# Shaping a minibinder for a MarR family regulator

The target was a DNA-binding MarR family transcriptional regulator from Microbacteriaceae.

Target sequence: MKTDAPTSAGDLDTATLLSLAGSLAEGAVIEAVRARGYEVTRAHGYVFQRLLTGDQTITALAADLRITQQGASKHVAELERLGLVSRRVAPDDRRSRIVGLTDAGREVIDAARRARTEFEARVRAIVGDDLLAATRRALAMVLDEGGTSAHIADRSVPLDE

Starting binder: SDLDFDVDENENYKNYNIAEIILSLARKIKEANGGKDLSDEELIKYMKKLAKKLGLEKKLEAFVDQYGFPIIILIYKLFFGKR

Structure prediction before any mutation:
Amino acid sequence: MKTDAPTSAGDLDTATLLSLAGSLAEGAVIEAVRARGYEVTRAHGYVFQRLLTGDQTITALAADLRITQQGASKHVAELERLGLVSRRVAPDDRRSRIVGLTDAGREVIDAARRARTEFEARVRAIVGDDLLAATRRALAMVLDEGGTSAHIADRSVPLDE
Amino acid sequence: SDLDFDVDENENYKNYNIAEIILSLARKIKEANGGKDLSDEELIKYMKKLAKKLGLEKKLEAFVDQYGFPIIILIYKLFFGKR
């Protein structure tokens, strides 16, 4: 069945291309994890990113993700039910929980890393080294102009409300 | 030949954005097809059939209205097609 839709990505404006490409990049990673039976969300991905540097309190996760402690606790409970994180009472504050990755959670991180590497390889195969480097430079310049470089270095990219 | 999709019809796509939905549908089609070649017309047919089975018709229509079927074909070939 033939369609009357646009014939190429070249028909899309820059904002639409960036939105779609970004969604595909993150979607490819999440889908690879879901294909292994772990029904995670993008919010869960941000929790994983914070846990890469070590165990974190619920309070720290909430602050970094710019959500309520209740919201952070909900994401952690979901991940704990999946067997991907565990939590324990903080030794110096009974009301605080410390969250860390389980072995299965580390396996999910590894799967996500492999998916990111494969995505990079597919992009390189499409555009070649030179255009990929130019594209990355252009995107980095846009991000530096917007002042987000400090957040990236801090590994704390703000989430929208 | 018509593919038969072994999918959990109760699968919840509530937290999926549209790209995640398309990628999930494409993966399911690749798996059901056993990695065989698909024509563009067959892929479109199976995307519609699977979306209907999973209650995702409106989301698929919205994607097609915004990006067109050629983008779906590109996604399939790039991520799930034969090399």
């Amino acid at each position: 069945m033939k369609t009357d839709a646009p014939t190429s990505a070249g028909d899309l404006d820059t904002a639409t291309l960036l939105s779609l490409a970004g969604s595909l990049a993150e979607g490819a990673v999440i889908e690879a994890v879901r294909a292994r039976g772990y029904e995670v969300t993008r919010a869960h991905g941000y929790v994983f990113q914070r846990l890469l540097t070590g165990d974190q309190t619920i309070t720290a996760l909430a602050a970094d993700l710019r959500i309520t402690q209740q919201g952070a606790s909900k994401h952690v409970a979901e991940l704990e039910r999946l067997g991907l994180v565990s939590r324990r009472v903080a030794p110096d504050d009974r009301r605080s929980r410390i969250v860390g990755l389980t072995d299965a959670g580390r396996e999910v991180i590894d799967a996500a890393r492999r998916a990111r590497t494969e995505f990079e390889a597919r992009v390189r195969a499409i555009v070649g080294d030179d255009l990929l480097a130019a594209t990355r430079r252009a995107l980095a310049m846009v991000l530096d102009e917007g002042g987000t470089s400090a957040h990236i270095a801090d590994r704390s990219v703000p989430l929208d409300e | 030949s018509d593919l038969d999709f072994d999918v959990d019809e109760n699968e919840n796509y509530k937290n999926y954005n549209i790209a995640e939905i398309i990628l999930s549908l494409a993966r399911k089609i690749k798996e059901a097809n056993g990695g065989k070649d698909l024509s563009d017309e067959e892929l479109i047919k199976y995307m519609k059939k699977l979306a209907k089975k999973l209650g995702l018709e409106k989301k698929l229509e919205a994607f097609v209205d915004q990006y067109g079927f050629p983008i779906i074909i590109l996604i399939y070939k790039l991520f799930f097609g034969k090399r």

All structures and outcomes here are computed predictions, not measurements, and real binding may differ.

## The binder's helices and C-terminal tail

The first step combined L23Y in helix 1, Y67F in helix 3, and P70T and I75M in helix 4. Predicted affinity fell below that of the starting design. Neither version could be placed reliably on the target, so contacts could not explain the drop.

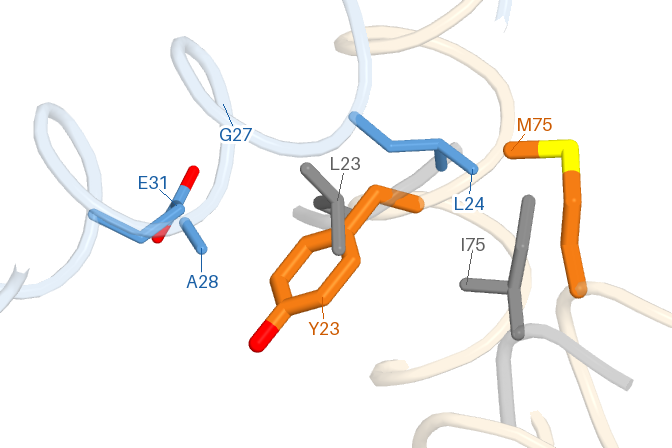
L23Y and I75M near target L24, G27, A28 and E31, with old side chains gray, new ones orange and target residues blue. Each close-up shows one of several predicted models, with close polar atoms joined by dashes; the text goes by what most predictions agree on, which may be fewer bonds.

Next, the starting design received I44E in helix 2, Y67P in helix 3 and I71Y in helix 4. The computed verdict was destabilizing for binding. Proline may have disturbed helix 3, but the binding arrangement remained uncertain, and the starting design stayed.

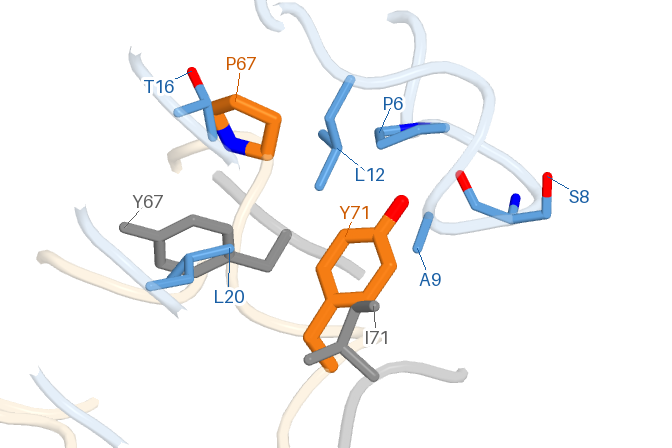
I71Y and Y67P with target P6, S8, A9, L12, T16 and L20.

Making I29V in helix 1, Q66K in helix 3 and L78F in helix 4 would, by prediction, improve binding, and this became the best design so far. A well-defined complex emerged. F78 nestled against target F119, R122, V123 and I126, with a backbone hydrogen bond to R122. K66 only grazed target P6 and L12, and V29 had no consistent partner. An aromatic ring suits that largely hydrophobic patch, though F78 was not tested alone.

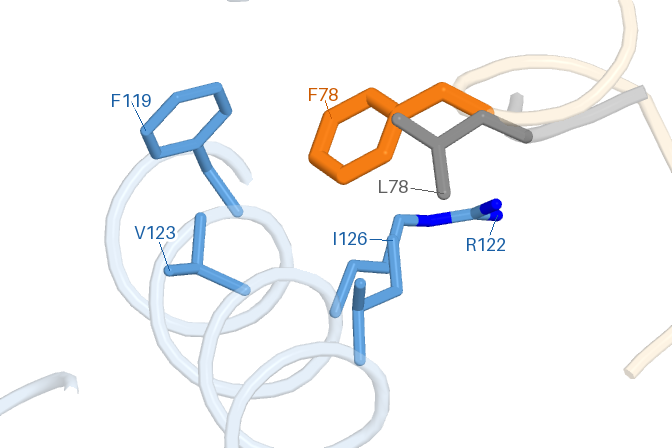
L78F beside target F119, R122, V123 and I126.

S24I in helix 1 and R83K in the tail rendered the binder less potent in the model, and were dropped. S24 had brushed target E31, while R83 had rested against target R122 despite their shared positive charge. Arginines can stack their flat ends in a way lysine cannot, but the variant's placement was too uncertain to blame either mutation.

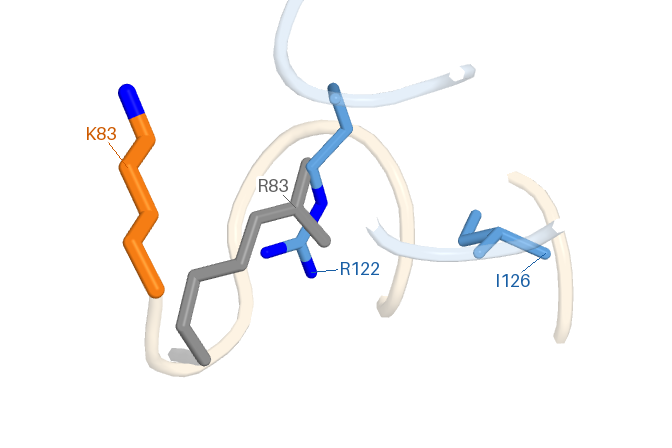
R83K beside target R122 and I126.

## Helix 1 and the loop before it

Predicted affinity rose after E11T in the loop, A19I in helix 1, D65K in helix 3 and F80Y in helix 4, and all were kept. T11 removed a negative charge near target E39, plausibly easing repulsion, and I19 offered target S23 and L24 more nonpolar surface than alanine had. K65 and Y80 only skimmed the target. The gain came despite losing D65's salt bridge to target K2, along with the packing of L23 on target L24 and F63 on target L20.

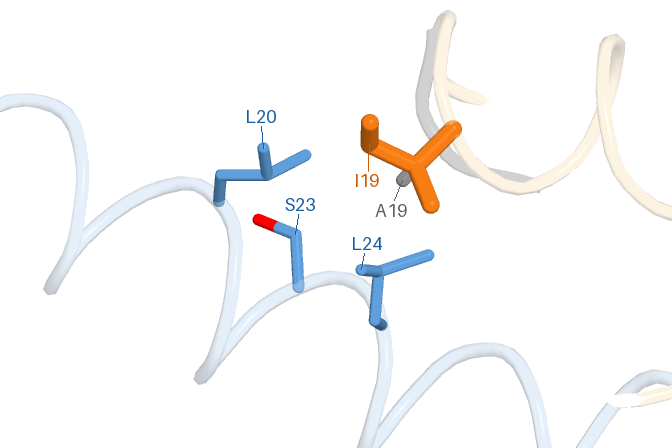
A19I with target L20, S23 and L24.

For I19W, E20D and R27M, all in helix 1, the prediction was strongly destabilizing for binding, and the set was discarded. E20 had formed salt bridges with target R34 and R42, and R27 with target E31. Aspartate shortens the reach, methionine removes the charge, and tryptophan may crowd target S23 and L24. Any of these could explain why no clear complex remained.

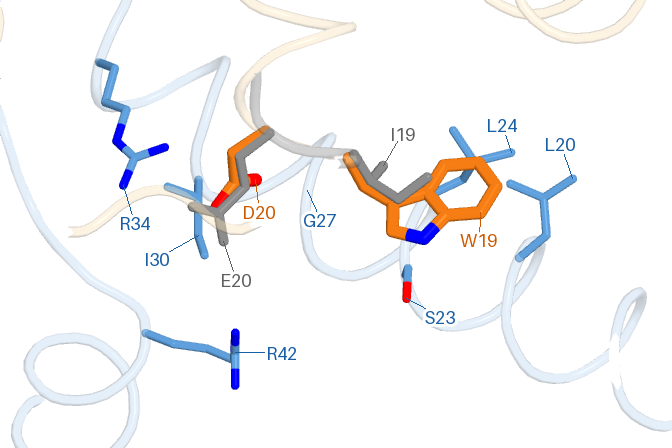
I19W and E20D laid onto the earlier design's pose, near target S23, L24, R34 and R42.

With A26M alone, binding would be expected to improve, so it was carried forward. Neither residue at this helix 1 position held a steady contact with the target, and E20 lost its salt bridge to target R42. The contacts did not explain the gain.

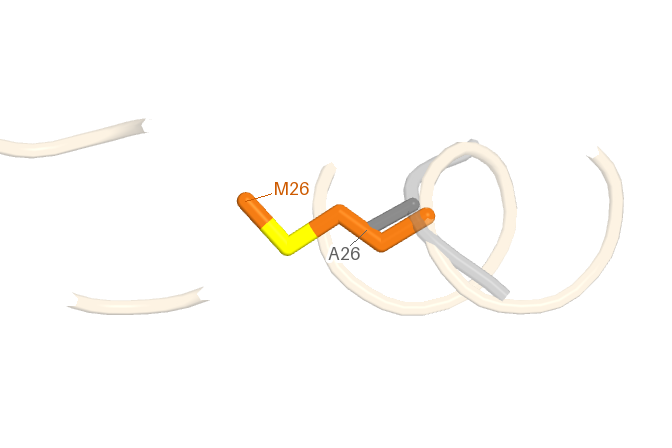
A26M, with no target residue close enough to draw.

The loop mutations T11I and N15K, with F69Y in helix 4, made the binder more potent in the prediction and joined the best design so far. I11 packed against target E39, which threonine had hardly reached. K15 lay against target T41 as asparagine had, and Y69, like F69, had no lasting target contact. Fuller loop packing may have helped.

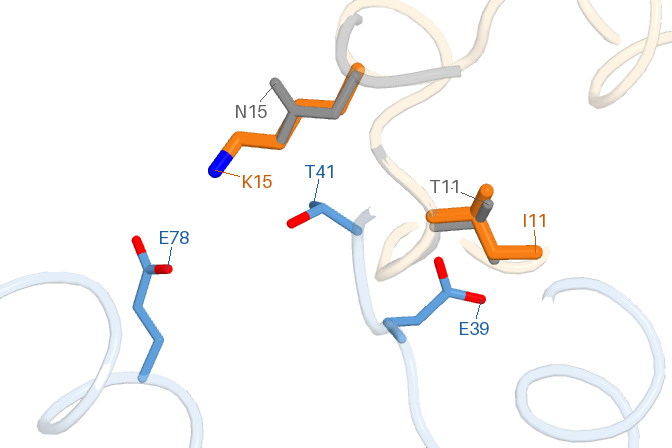
N15K and T11I with target E39, T41 and E78.

## The binding faces of helices 1 and 4

Modelled affinity after N10H in the loop, K65N in helix 3 and F78D in helix 4 stood far below that of the best design so far. N10 and K65 had made only glancing contacts, whereas F78 had covered the patch around target F119 and V123. Burying a charge there is costly, making F78D the likeliest reason this rejected variant had no settled position.

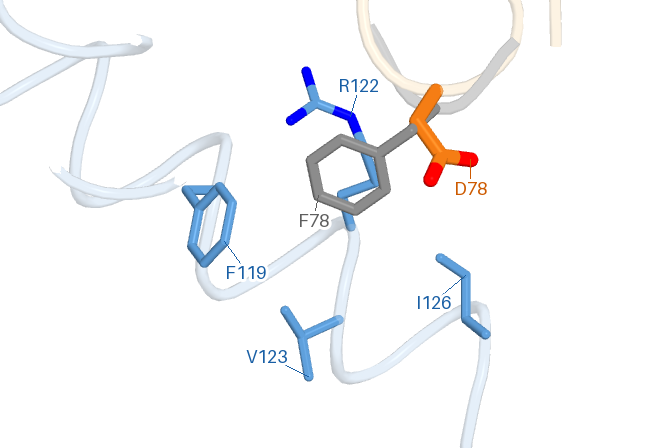
F78D beside target F119, R122, V123 and I126.

Y16D in the loop came with I19V, L23K and R27K in helix 1. The computed verdict was heavily destabilizing for binding, and none was kept. Y16 had leaned on target R34 and hydrogen-bonded to target E39, while the helix residues had lined the target from S23 to A35. The complex became ill-defined, perhaps because smaller or newly charged side chains could not reproduce that fit.

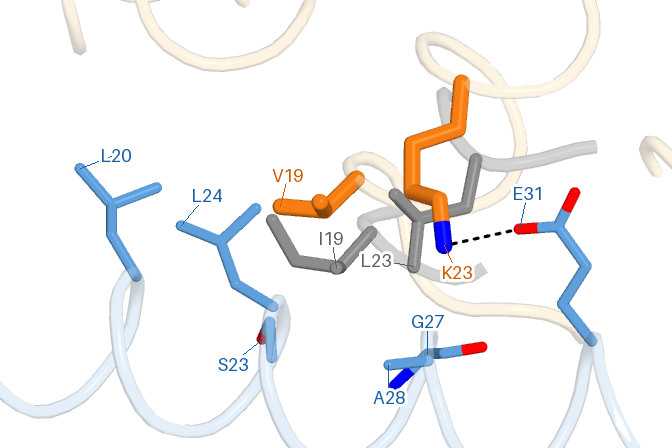
L23K and I19V with target L20, S23, L24, G27, A28 and E31.

If I11L in the loop and I71Q and I75V in helix 4 were adopted, predicted binding would be badly compromised, so they were left out. L11 lost isoleucine's hold on target E39. Q71 kept target A9 but brought a polar amide against target L20, and V75 met target L24 with less bulk. Elsewhere, K15 approached the like-charged target K74, and a backbone hydrogen bond gained between F78 and target R122 evidently did not compensate.

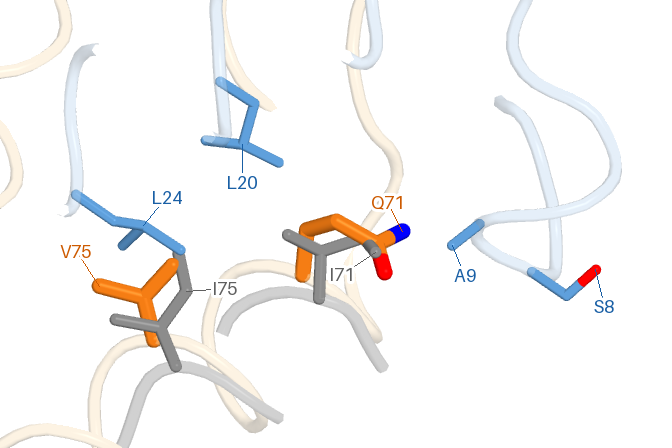
I71Q and I75V with target S8, A9, L20 and L24.

R27V in helix 1, with I71V and F79M in helix 4, left the binder far less potent in the model, and the trio was set aside. V27 gave up the salt bridge to target E31 and the packing on target A35. V71 slipped off target A9, M79 traded target F119 for L24, and I11 lost its packing on target E39. These losses may have added up.

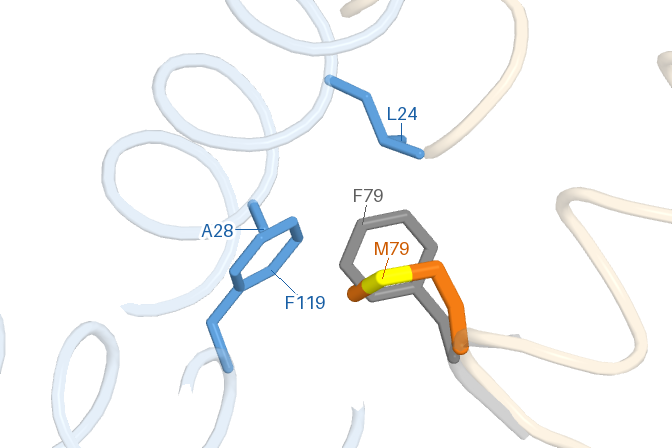
F79M beside target L24, A28 and F119.

Predicted affinity after I19L alone, in helix 1, stood below that of the best design so far, so isoleucine stayed. Leucine kept target S23 and L24 and added L20, but binder F79 shifted from target F119 to L24. Moving a side chain's branch point apparently altered how another helix sat.

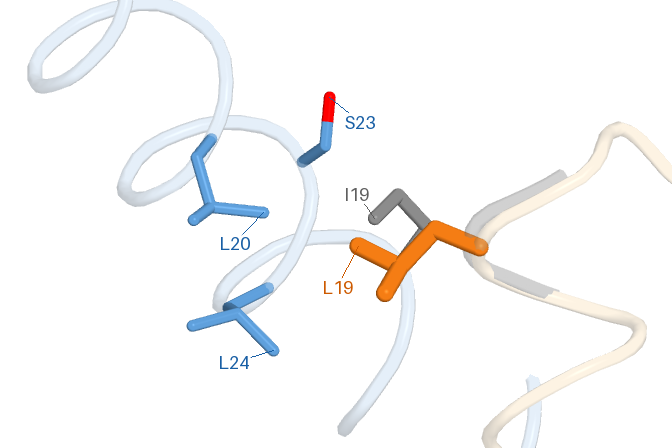
I19L with target L20, S23 and L24.

## Around the rim of the interface

N17Y in the loop, E20N in helix 1 and K65R in helix 3 were predicted to be sharply destabilizing for binding, and were abandoned. N17 and K65 had touched the target only lightly, but E20 had paired with target R34. Neutral asparagine cannot form that salt bridge, a plausible reason the binder no longer docked convincingly.

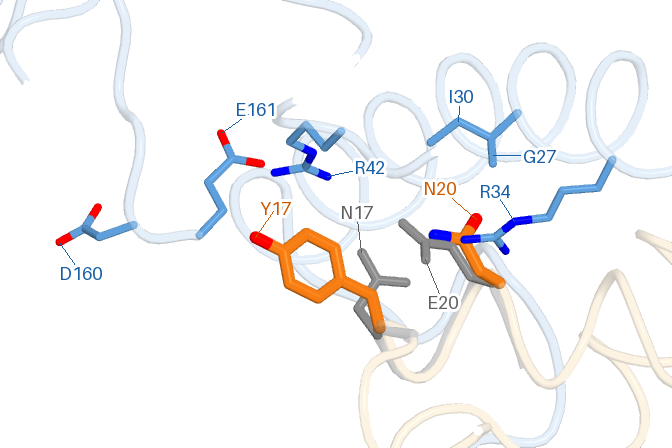
E20N and N17Y with target G27, I30, R34, R42, D160 and E161.

Introducing I72L in helix 4 and K82P in the tail would be expected to strengthen binding, and both were retained. Neither position engaged the target consistently before or after, and binder L23 lost its packing on target E31. Proline may have stiffened the tail, but the contacts offered no explanation.

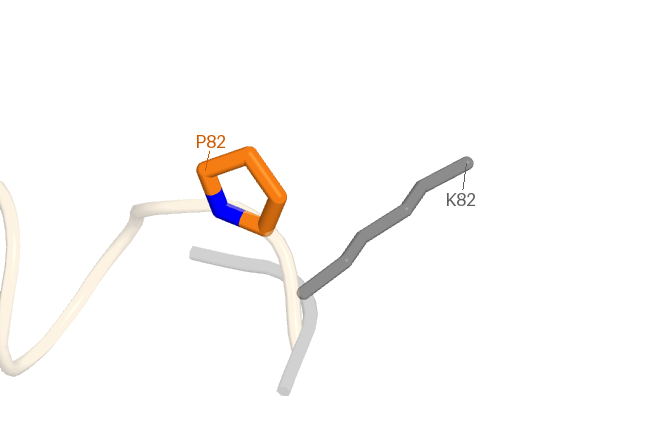
K82P, with no target residue near enough to show.

I71W in helix 4 rendered the modelled binder much less potent and was not kept. Isoleucine had fitted against target S8, A9 and L12. Tryptophan retained A9 and L12 but exchanged S8 for L20, suggesting that its broad ring was the wrong shape for the site.

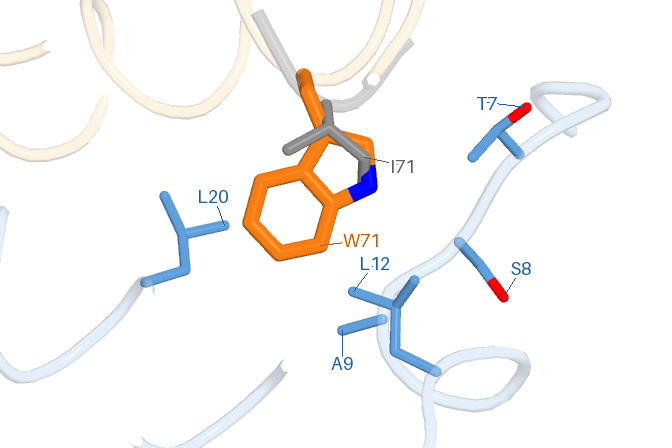
I71W with target T7, S8, A9, L12 and L20.

## The whole interface

The best design overall carried E11I, N15K, A19I, A26M, I29V, D65K, Q66K, F69Y, I72L, L78F, F80Y and K82P. Its predicted binding was far better than the start's, with a confidently modelled interface.

Final binder: SDLDFDVDENINYKKYNIIEIILSLMRKVKEANGGKDLSDEELIKYMKKLAKKLGLEKKLEAFVKKYGYPILILIYKFFYGPR

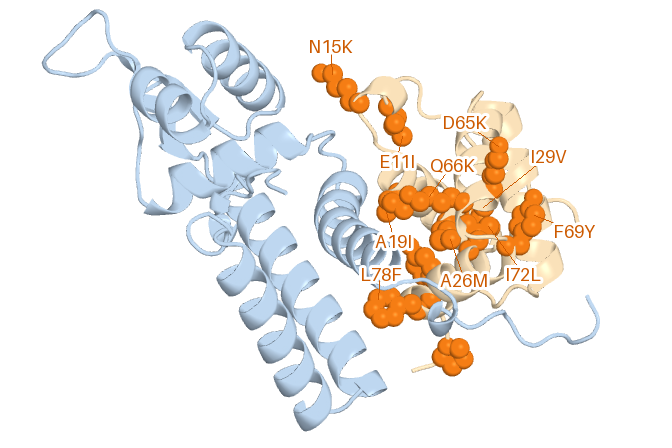
The final complex, with the target pale blue, the binder pale orange and side chains that differ from the start as orange spheres.

For this target, the predictions favor a closely fitted hydrophobic face. On the binder, that means phenylalanines at 78 and 79 around target F119, isoleucine at 19 against target S23 and L24, and isoleucine at 71 against target S8, A9 and L12, supported by binder L23 and I75. Alongside these, they favor an acidic E20 for target R34, a basic R27 for target E31, and I11 and Y16 at target E39. Binder K15 also paired with target E78 in the final model.

They argue against charge at 78, removing the charges at 20 and 27, leucine at 19 and tryptophan at 71. Only those last two warnings rest on single mutations; the others are inferred from mutations made together.